# Designing a minibinder against a ComF family protein

The target is a ComF family protein from Helicobacter pullorum, or possibly one domain of it.

Target sequence: IQVSMGGGDYRTEVGQLVYDVKYKTNISEYERQQKALRLAKKAAMLIKQMKIYPCLAAIIPIPSSKIREFQPVYFIAQAIGNIVGIKVDLDYIKKVKETTELKSIKNISERMEILKGAFSCDKRYKNRKILLFDDLYRSGSTLKEVCNTLYYQGEVQKKDIFILTLTKTTSKR

Starting binder, 66 residues: MKFDDKDDYIWLNKLDENGDIVETQVAYKGQVLILPLDEEEFERLVDSGDRSDELFKEFLKDYLKQ

The predicted pose of the binder on its target:
Amino acid sequence: IQVSMGGGDYRTEVGQLVYDVKYKTNISEYERQQKALRLAKKAAMLIKQMKIYPCLAAIIPIPSSKIREFQPVYFIAQAIGNIVGIKVDLDYIKKVKETTELKSIKNISERMEILKGAFSCDKRYKNRKILLFDDLYRSGSTLKEVCNTLYYQGEVQKKDIFILTLTKTTSKR
Amino acid sequence: MKFDDKDDYIWLNKLDENGDIVETQVAYKGQVLILPLDEEEFERLVDSGDRSDELFKEFLKDYLKQ
């Protein structure tokens, strides 16, 4: 999908890196991973500026619904955690309900209804500060449902949830 | 902290007690900007940055009004 101000797609450097990592077909796996490491380094610099950085208990990537040989969100999250010295927990948030493909659904209420009850977690980070990570921001519906799960099931206060997102590279209007 | 100009547009959101966005930290032009944006303003910022560096600068200029 194109977003246009006089034609064509525009991407920032971060947006181009995200596109290359996720979609570019003419690069080696090594090259793709090097681009993902550049993204992780950029994210790490922002994280280190947070006042509460020393208090973060974990980095929690949003669960992927797609099975891929290379999982960009998990690879980038792990690289960030290695740089900033914070545990990355891939098993904390579980997707427990199959959901329809949300890309084709524009109505926020409809997306939230489909997402309701889709996630679970335990109480391992009760009253701790945690950083949620997603490699591409498309809408807040999934993030809101994850935050609700963390609050009601995990007893994590919403003000203790911080959300890091790489740039939004496309959108439908 | 110093960023390369190539570090633009990475976003970090802080939430309030209700889970609403109340602050966005963004890496831009070698700086980390701390912007007290609500969710609608954050969406506009993200959308402007997706389009071009020029539109992103225009958004920041209007928002940060000196």

The target's site includes a helical face running from Leu39 to Gln49, a strand from Ile161 to Thr165, and loops carrying Tyr137 and Lys168. All structures here are modeled, so read every effect on binding as a prediction, not a measurement.

Each mutant of the binder is compared with the parent sequence, the best design so far. Its mutations are carried forward only if it becomes the new parent.

## The binder's first strand and its neighbors

Problem: Does D8N/L15F/D16F/S52K improve complementarity with the target?

Solution: No, predicted binding worsens sharply, and the mutant finds no reliable pose. Binder Leu15 normally rests against target Ile161 and Ile163, while the other mutated positions make little or no contact. A rigid ring may fit poorly against that strand, though no mutation is tested alone.

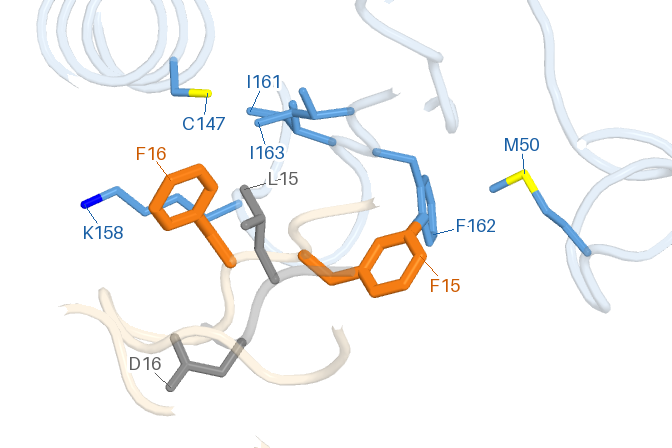
L15F and D16F near target Lys158, Ile161 and Ile163, with old side chains gray, new ones orange and target residues blue. These views use one predicted model apiece and draw its polar contacts as dashes; a bond that most other predictions lack is treated as absent in the text.

Problem: How does binding shift, if at all, with M1Y/L12Y/V32I/E43M?

Solution: It shifts far downward in the prediction, leaving the placement uncertain. In the parent, Leu12 lies against target Leu46 and Met50, Met1 and Val32 cover the adjoining helical face, and Glu43 hydrogen-bonds to target Tyr137. Tyrosine at 12 plausibly brings unwelcome bulk and a hydroxyl into a greasy patch.

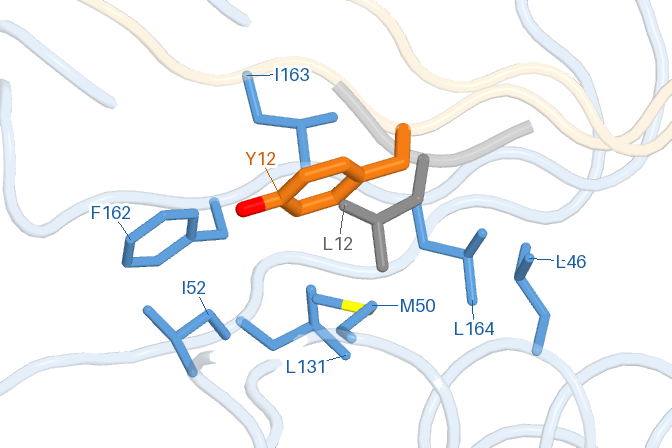
L12Y beside target Leu46, Met50 and Leu131.

Problem: Is binding impaired by L15E/D16F/E17K/D50Y?

Solution: Yes, it is predicted to be severely impaired, with no dependable pose. Binder Leu15 becomes a charged residue where it meets the target's isoleucines, and Glu17, which touches target Lys159, turns positive. Either could hurt. Binder Asp16 and Asp50 only graze the target beforehand.

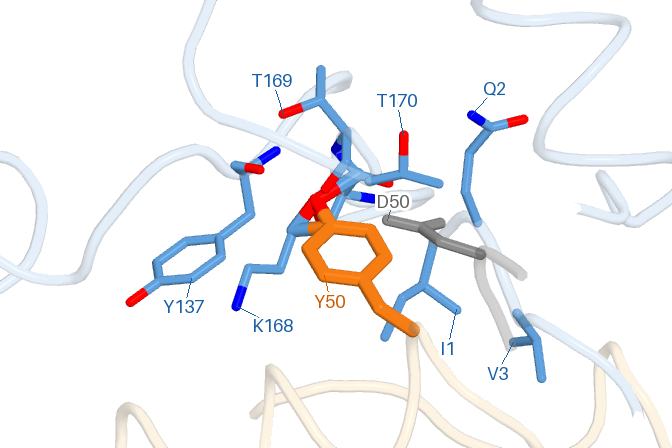
D50Y near target Tyr137, Lys168 and Thr170.

Problem: Does L12F/N13D make for a better fit?

Solution: No, modeled binding is much worse, and no convincing complex forms. Binder Asn13 ordinarily makes a backbone hydrogen bond with target Ile163, beside Leu12's nonpolar contacts. Aspartate is a poor strand former and phenylalanine needs more room, so the pair may disturb the pairing of binder and target strands.

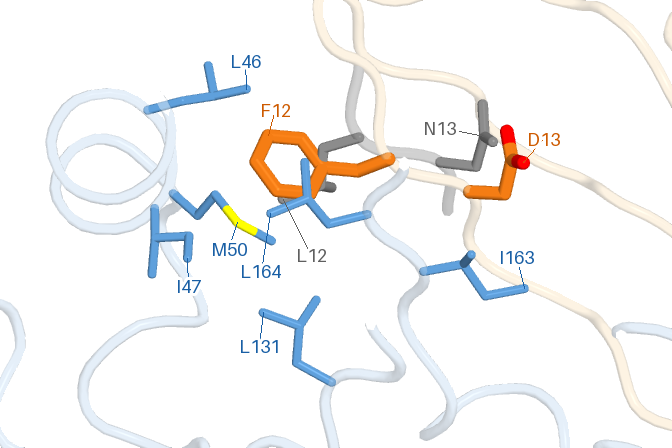
L12F and N13D with target Leu46, Met50 and Ile163.

## Where the binder's loop enters the strand

Problem: Which way does binding move with I10W/K14Q?

Solution: It moves steeply downward in the model, and the pose becomes unreliable. The parent's Ile10 nestles among target Val14, Lys42, Ala43, Leu46 and Leu166, while its Lys14 lies on target Phe162. Tryptophan is probably too large for that pocket, although the second mutation may contribute.

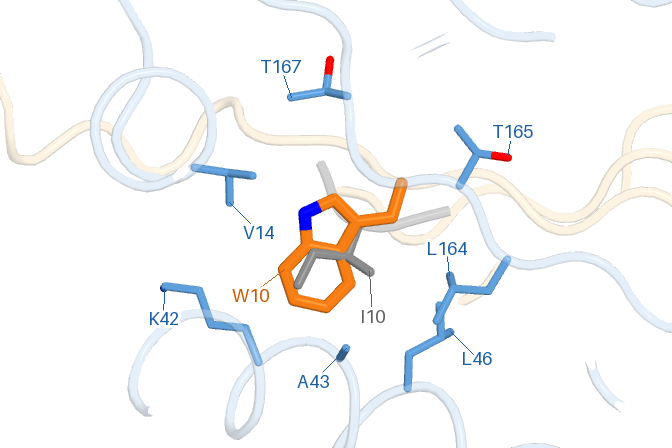
I10W among target Val14, Lys42, Ala43 and Leu46.

Problem: Does binding suffer with I10Q/L12P/R51K/L55F?

Solution: Yes, it is expected to suffer greatly, and the mutant cannot be placed with confidence. Binder Arg51 and Leu55 have no steady target contact, so suspicion falls on the others. Glutamine brings a polar amide to Ile10's pocket, and proline lacks the backbone NH that a regular strand needs.

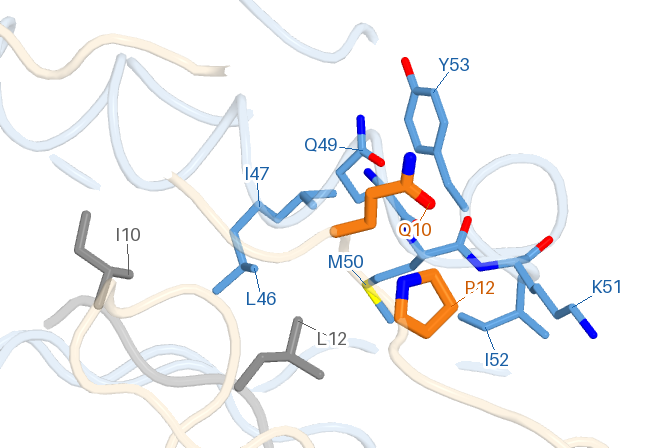
I10Q and L12P, laid onto the parent's pose, with target Leu46, Ile47 and Met50.

Problem: Does F3L/I10R/L15F/F42S improve complementarity at the interface?

Solution: No, computed binding falls heavily, with no settled pose. Arginine at binder position 10 would put a charge in a largely nonpolar pocket beside target Lys42. The mutant also alters binder Phe3, Leu15 and Phe42, which sit on target Met45, the strand isoleucines and Tyr137 respectively, so blame may be shared.

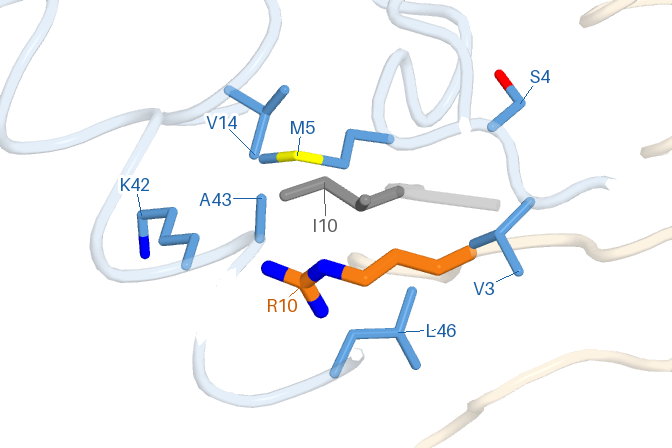
I10R near target Val14, Lys42 and Leu46.

Problem: Can you tell how binding shifts with Y9Q/W11F?

Solution: It shifts strongly upward in the prediction, and this mutant becomes the parent sequence. Binder Tyr9 only brushes target Thr167, whereas Gln9 forms a backbone hydrogen bond with it. Binder Phe11 gives up tryptophan's packing on that threonine but keeps the backbone bond to target Thr165.

Elsewhere, binder Leu12 now reaches target Ile47 and Leu131, and binder Gln25 hydrogen-bonds to the backbone of target Leu46. The smaller side chains may let the strand seat more closely, but the credit belongs to the pair.

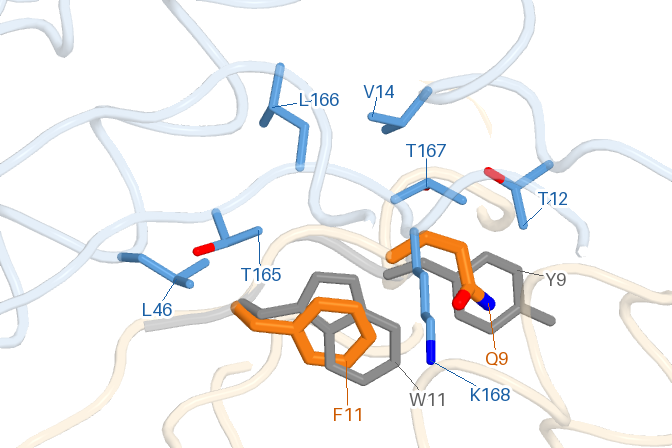
Y9Q and W11F beside target Val14, Thr165 and Thr167.

## The binder's helix and the rim of the interface

Problem: Is binding impaired by D4N/K14L/E17P/E43I?

Solution: Yes, predicted binding is badly impaired, and no trustworthy pose emerges. Neutralizing binder Asp4 should ease repulsion from target Glu13. However, the mutant also replaces Lys14, which lies on target Phe162, removes Glu43's means of hydrogen-bonding to target Tyr137, and stiffens a loop with proline. These costs may outweigh any relief.

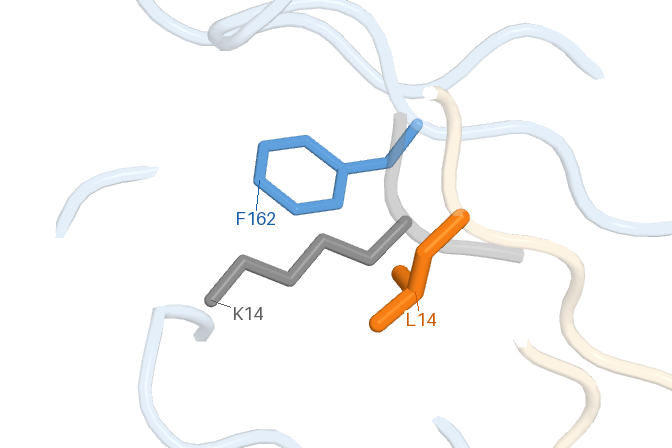
K14L next to target Phe162.

Problem: Does G30W/F42L/V46W/G49S suit the target better?

Solution: No, modeled binding deteriorates greatly, and the placement is unclear. In the parent's helix, Phe42 meets target Tyr137 and Val46 meets target Lys168, while in a loop Gly30 skims target Met45. The new tryptophans could crowd these spots, and losing glycines may strain the binder's own fold.

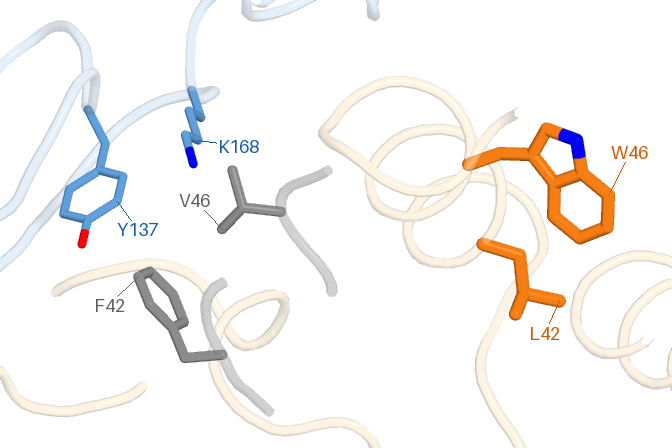
V46W and F42L, laid onto the parent's pose, with target Tyr137 and Lys168.

Problem: What happens to binding with Q9I/E17D?

Solution: It drops a long way in the prediction. Binder Ile9 loses the backbone bond to target Thr167, while position 17 stays marginal. Binder Asp8 picks up target Val14, but Ile10 loses it, and Leu12 no longer reaches target Ile47 or Leu131. Isoleucine's branching near the backbone may unseat the strand's entrance.

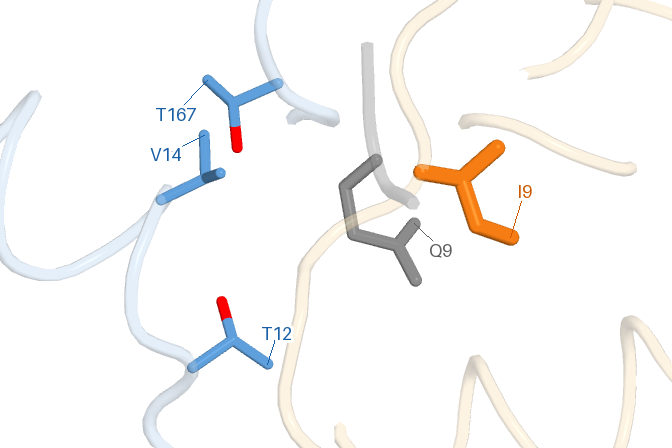
Q9I with target Thr12, Val14 and Thr167.

Problem: Is binding weakened by D7L/Q25M/V46A/Y63F?

Solution: Not at all; it is predicted to be enhanced, and this mutant becomes the parent sequence. Binder Met25, on the second strand, trades glutamine's hydrogen bond for packing on target Leu46, Gln49 and Met50. A flexible, nonpolar side chain suits that patch and is a plausible, though unisolated, source of the gain.

The gain comes despite losses: binder position 7 gives up its salt bridge to target Lys42, position 46 its packing on target Lys168, and Leu12 its contact with target Leu131. Binder position 63 still makes no steady contact.

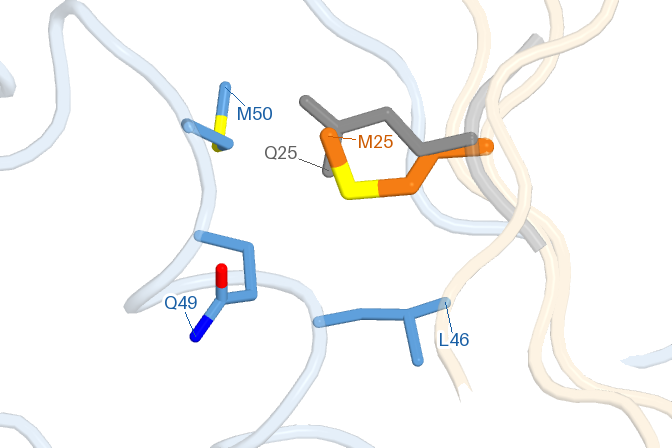
Q25M against target Leu46, Gln49 and Met50.

Problem: Does K2W/D16E/E39R/R51I improve the match between the surfaces?

Solution: No, computed binding is far worse, with no credible pose. The parent's Glu39 forms a salt bridge with target Lys144, which arginine would probably repel. Also changed are binder Asp16, backbone-bonded to target Lys159, Arg51, which touches target Arg173, and Lys2, which has no steady partner.

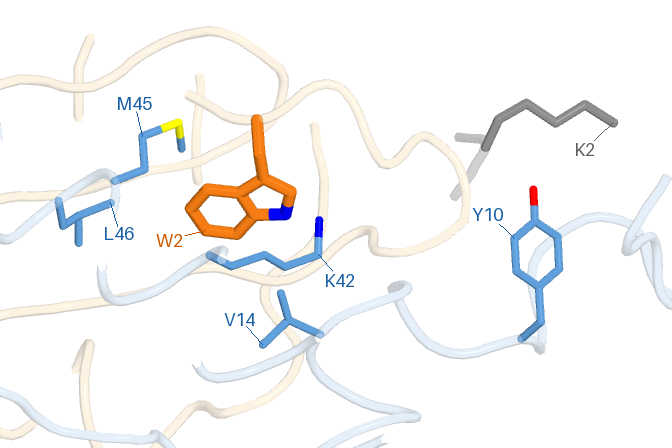
K2W, laid onto the parent's pose, with target Tyr10, Lys42 and Met45.

Problem: How does binding shift, if at all, with Q9K/V32I/E39N/D50K?

Solution: Predicted binding hardly shifts, although the pose does, and the parent stays. Binder Lys9 loses the bond to target Thr167, Asn39 loses the salt bridge, and Lys50 moves from target Thr170 to Tyr10. Binder Ile32 keeps valine's contacts with target Leu46 and Gln49.

New packing may compensate, as binder Leu7 reaches target Val14 and Lys42 and binder Leu12 regains target Leu131. Neither lost polar contact appears indispensable.

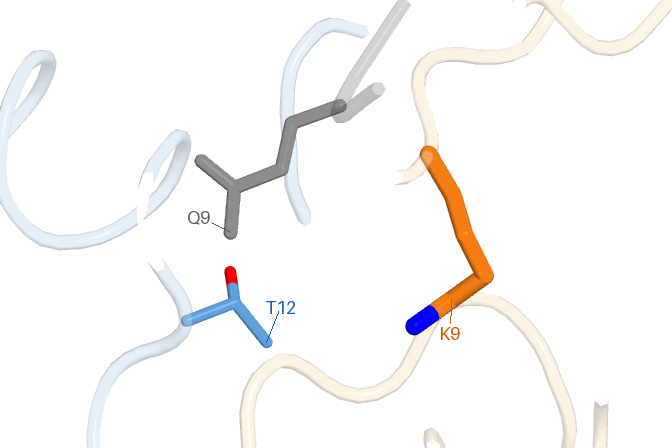
Q9K near target Thr12, with the parent laid onto the new pose.

## Along the paired strands and their flanks

Problem: Is binding impaired by I10M/L12F?

Solution: Yes, it is impaired in the model, and the pose moves. Binder Met10 touches the same pocket residues as isoleucine. Binder Phe12 keeps target Leu46 and Met50 but exchanges Ile47 and Leu164 for Leu131 and Phe162. Both side chains remain nonpolar, which suggests that shape matters here too.

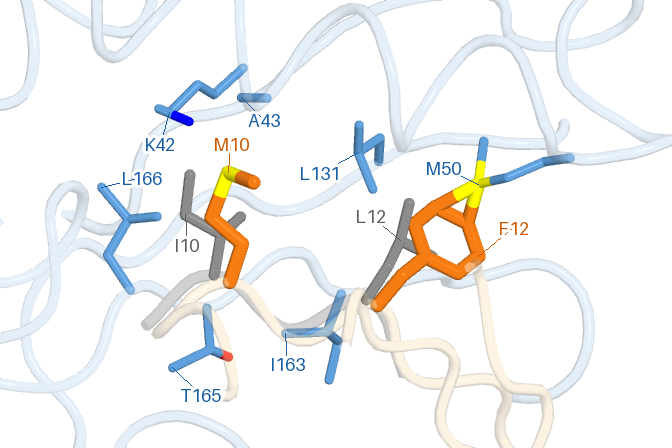
I10M and L12F among target Lys42, Ala43, Met50 and Leu131.

Problem: Does F11L/F42T/E43D/D50N improve complementarity with the target?

Solution: No, expected binding worsens. Binder Leu11 keeps the backbone bond to target Thr165 but swaps packing on Thr167 for Tyr137. Binder Thr42 and Asp43, at positions lacking steady contact in this parent, also meet that tyrosine, Asp43 with a hydrogen bond. Binder Asn50 loses aspartate's bond to the backbone of target Thr170. With gains alongside losses, the contacts do not clearly explain the decline.

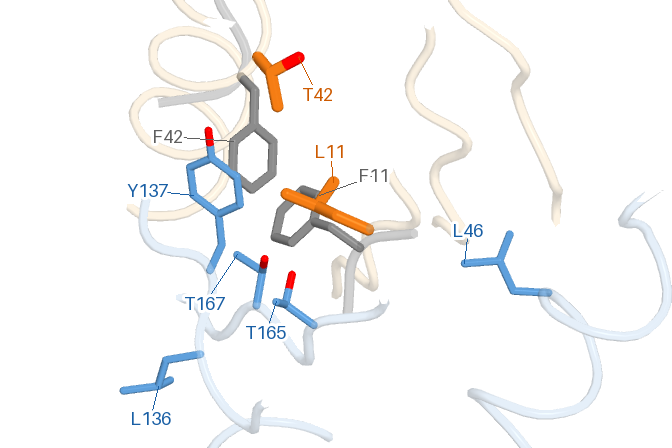
F11L and F42T near target Tyr137, Thr165 and Thr167.

Problem: Which way does I10H/G19P/V26A/D47E move binding?

Solution: It moves far downward in the prediction, with no well-defined pose. Binder Gly19, Val26 and Asp47 scarcely contact the target, whereas Ile10 fills its pocket. Histidine's polar ring probably fits there poorly, though proline in place of a loop glycine could also distort the binder.

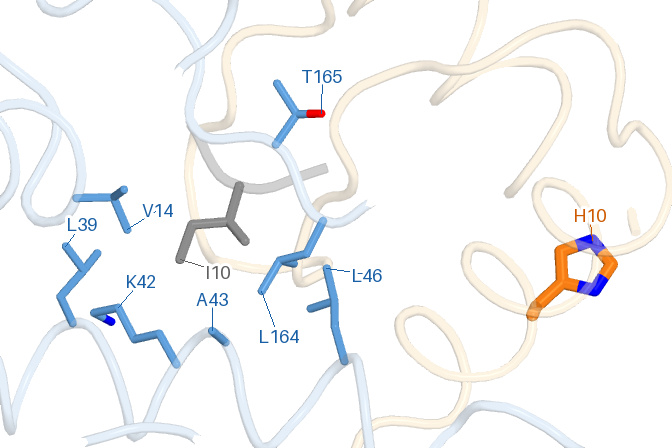
I10H, laid onto the parent's pose, among target Val14, Lys42, Ala43 and Leu46.

Problem: Does binding suffer with D5S/N13H/A27G/D50E?

Solution: No, it is predicted to improve, and this mutant becomes the parent sequence. Binder His13 keeps the backbone bond to target Ile163 and now packs against it too, which may help. Binder Ser5 has no steady contact, Gly27 remains marginal, and Glu50 loses the bond to target Thr170.

Meanwhile, binder Glu39 exchanges its salt bridge with target Lys144 for a hydrogen bond to Tyr137, and binder Asp16 loses its bond to target Lys159. No single mutation can claim the improvement.

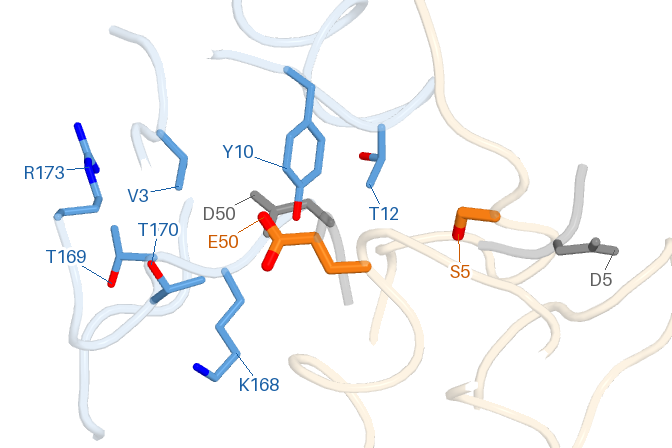
D50E and D5S with target Tyr10, Thr12 and Thr170.

Problem: Does F3Y/D53N give a better-fitting interface?

Solution: No, modeled binding worsens. Binder Phe3 packs on target Tyr10 in the parent, but Tyr3 only skirts target Arg11, Thr12, Glu13 and Gln16. Binder Asn53 gains a glancing contact with target Thr12, and binder Ala46 loses its packing on target Lys168. The added hydroxyl may draw the ring away from its partner.

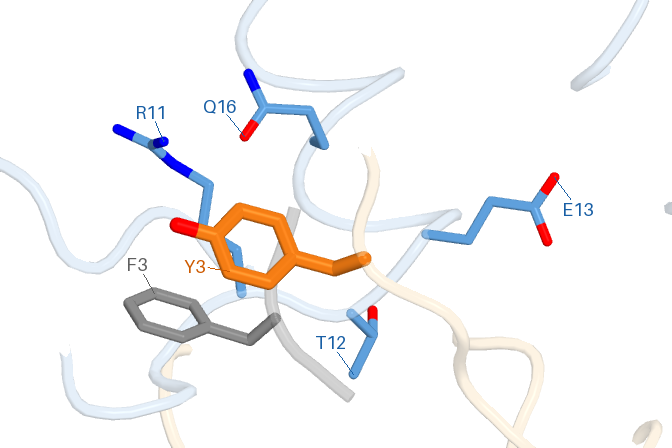
F3Y near target Arg11, Thr12, Glu13 and Gln16, with the parent laid onto the new pose.

## The complete interface

The best design combines Y9Q/W11F, D7L/Q25M/V46A/Y63F and D5S/N13H/A27G/D50E. It is predicted to bind far better than the starting binder, and its interface is modeled with confidence.

Final binder: MKFDSKLDQIFLHKLDENGDIVETMVGYKGQVLILPLDEEEFERLADSGERSDELFKEFLKDFLKQ

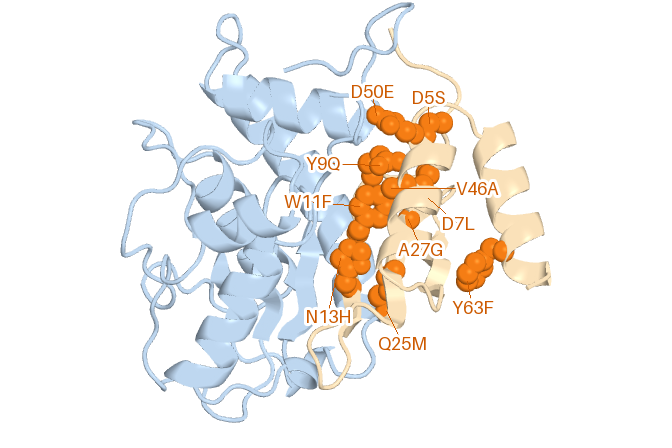
The whole final complex, with the target pale blue, the binder pale orange and side chains that differ from the start as orange spheres.

## What this target wants from a binder

The predictions favor a binder that pairs with the target's strand, through backbone bonds from binder positions 9, 11 and 13 to target Thr167, Thr165 and Ile163. Glutamine, phenylalanine and histidine serve best there among the combinations tried.

They also favor medium-sized aliphatic side chains along that stretch: binder Ile10 in the pocket around target Val14, Ala43 and Leu166, Leu12 against target Leu46, Ile47 and Met50, and Leu15 on target Ile161 and Ile163. Every mutant altering one of these fares worse, though always with other mutations present. Binder Lys14 lies on target Phe162, while Met25 and Val32 extend the nonpolar cover over the target's helix.

At the rim, the best model places binder Phe3 on target Tyr10 and Phe42 on target Tyr137 and Lys168. Acidic side chains complete it, with binder Asp8 paired to target Lys42, Asp47 to Lys168 and Glu39 to Tyr137. Individual salt bridges appear expendable, since both improvements after the first give one up.

The predictions argue against rings, charges or polar groups at binder positions 10, 12 and 15, and against proline in the pairing strand. They also counsel caution with isoleucine at 9, a positive charge at 39 and tryptophan at the rim.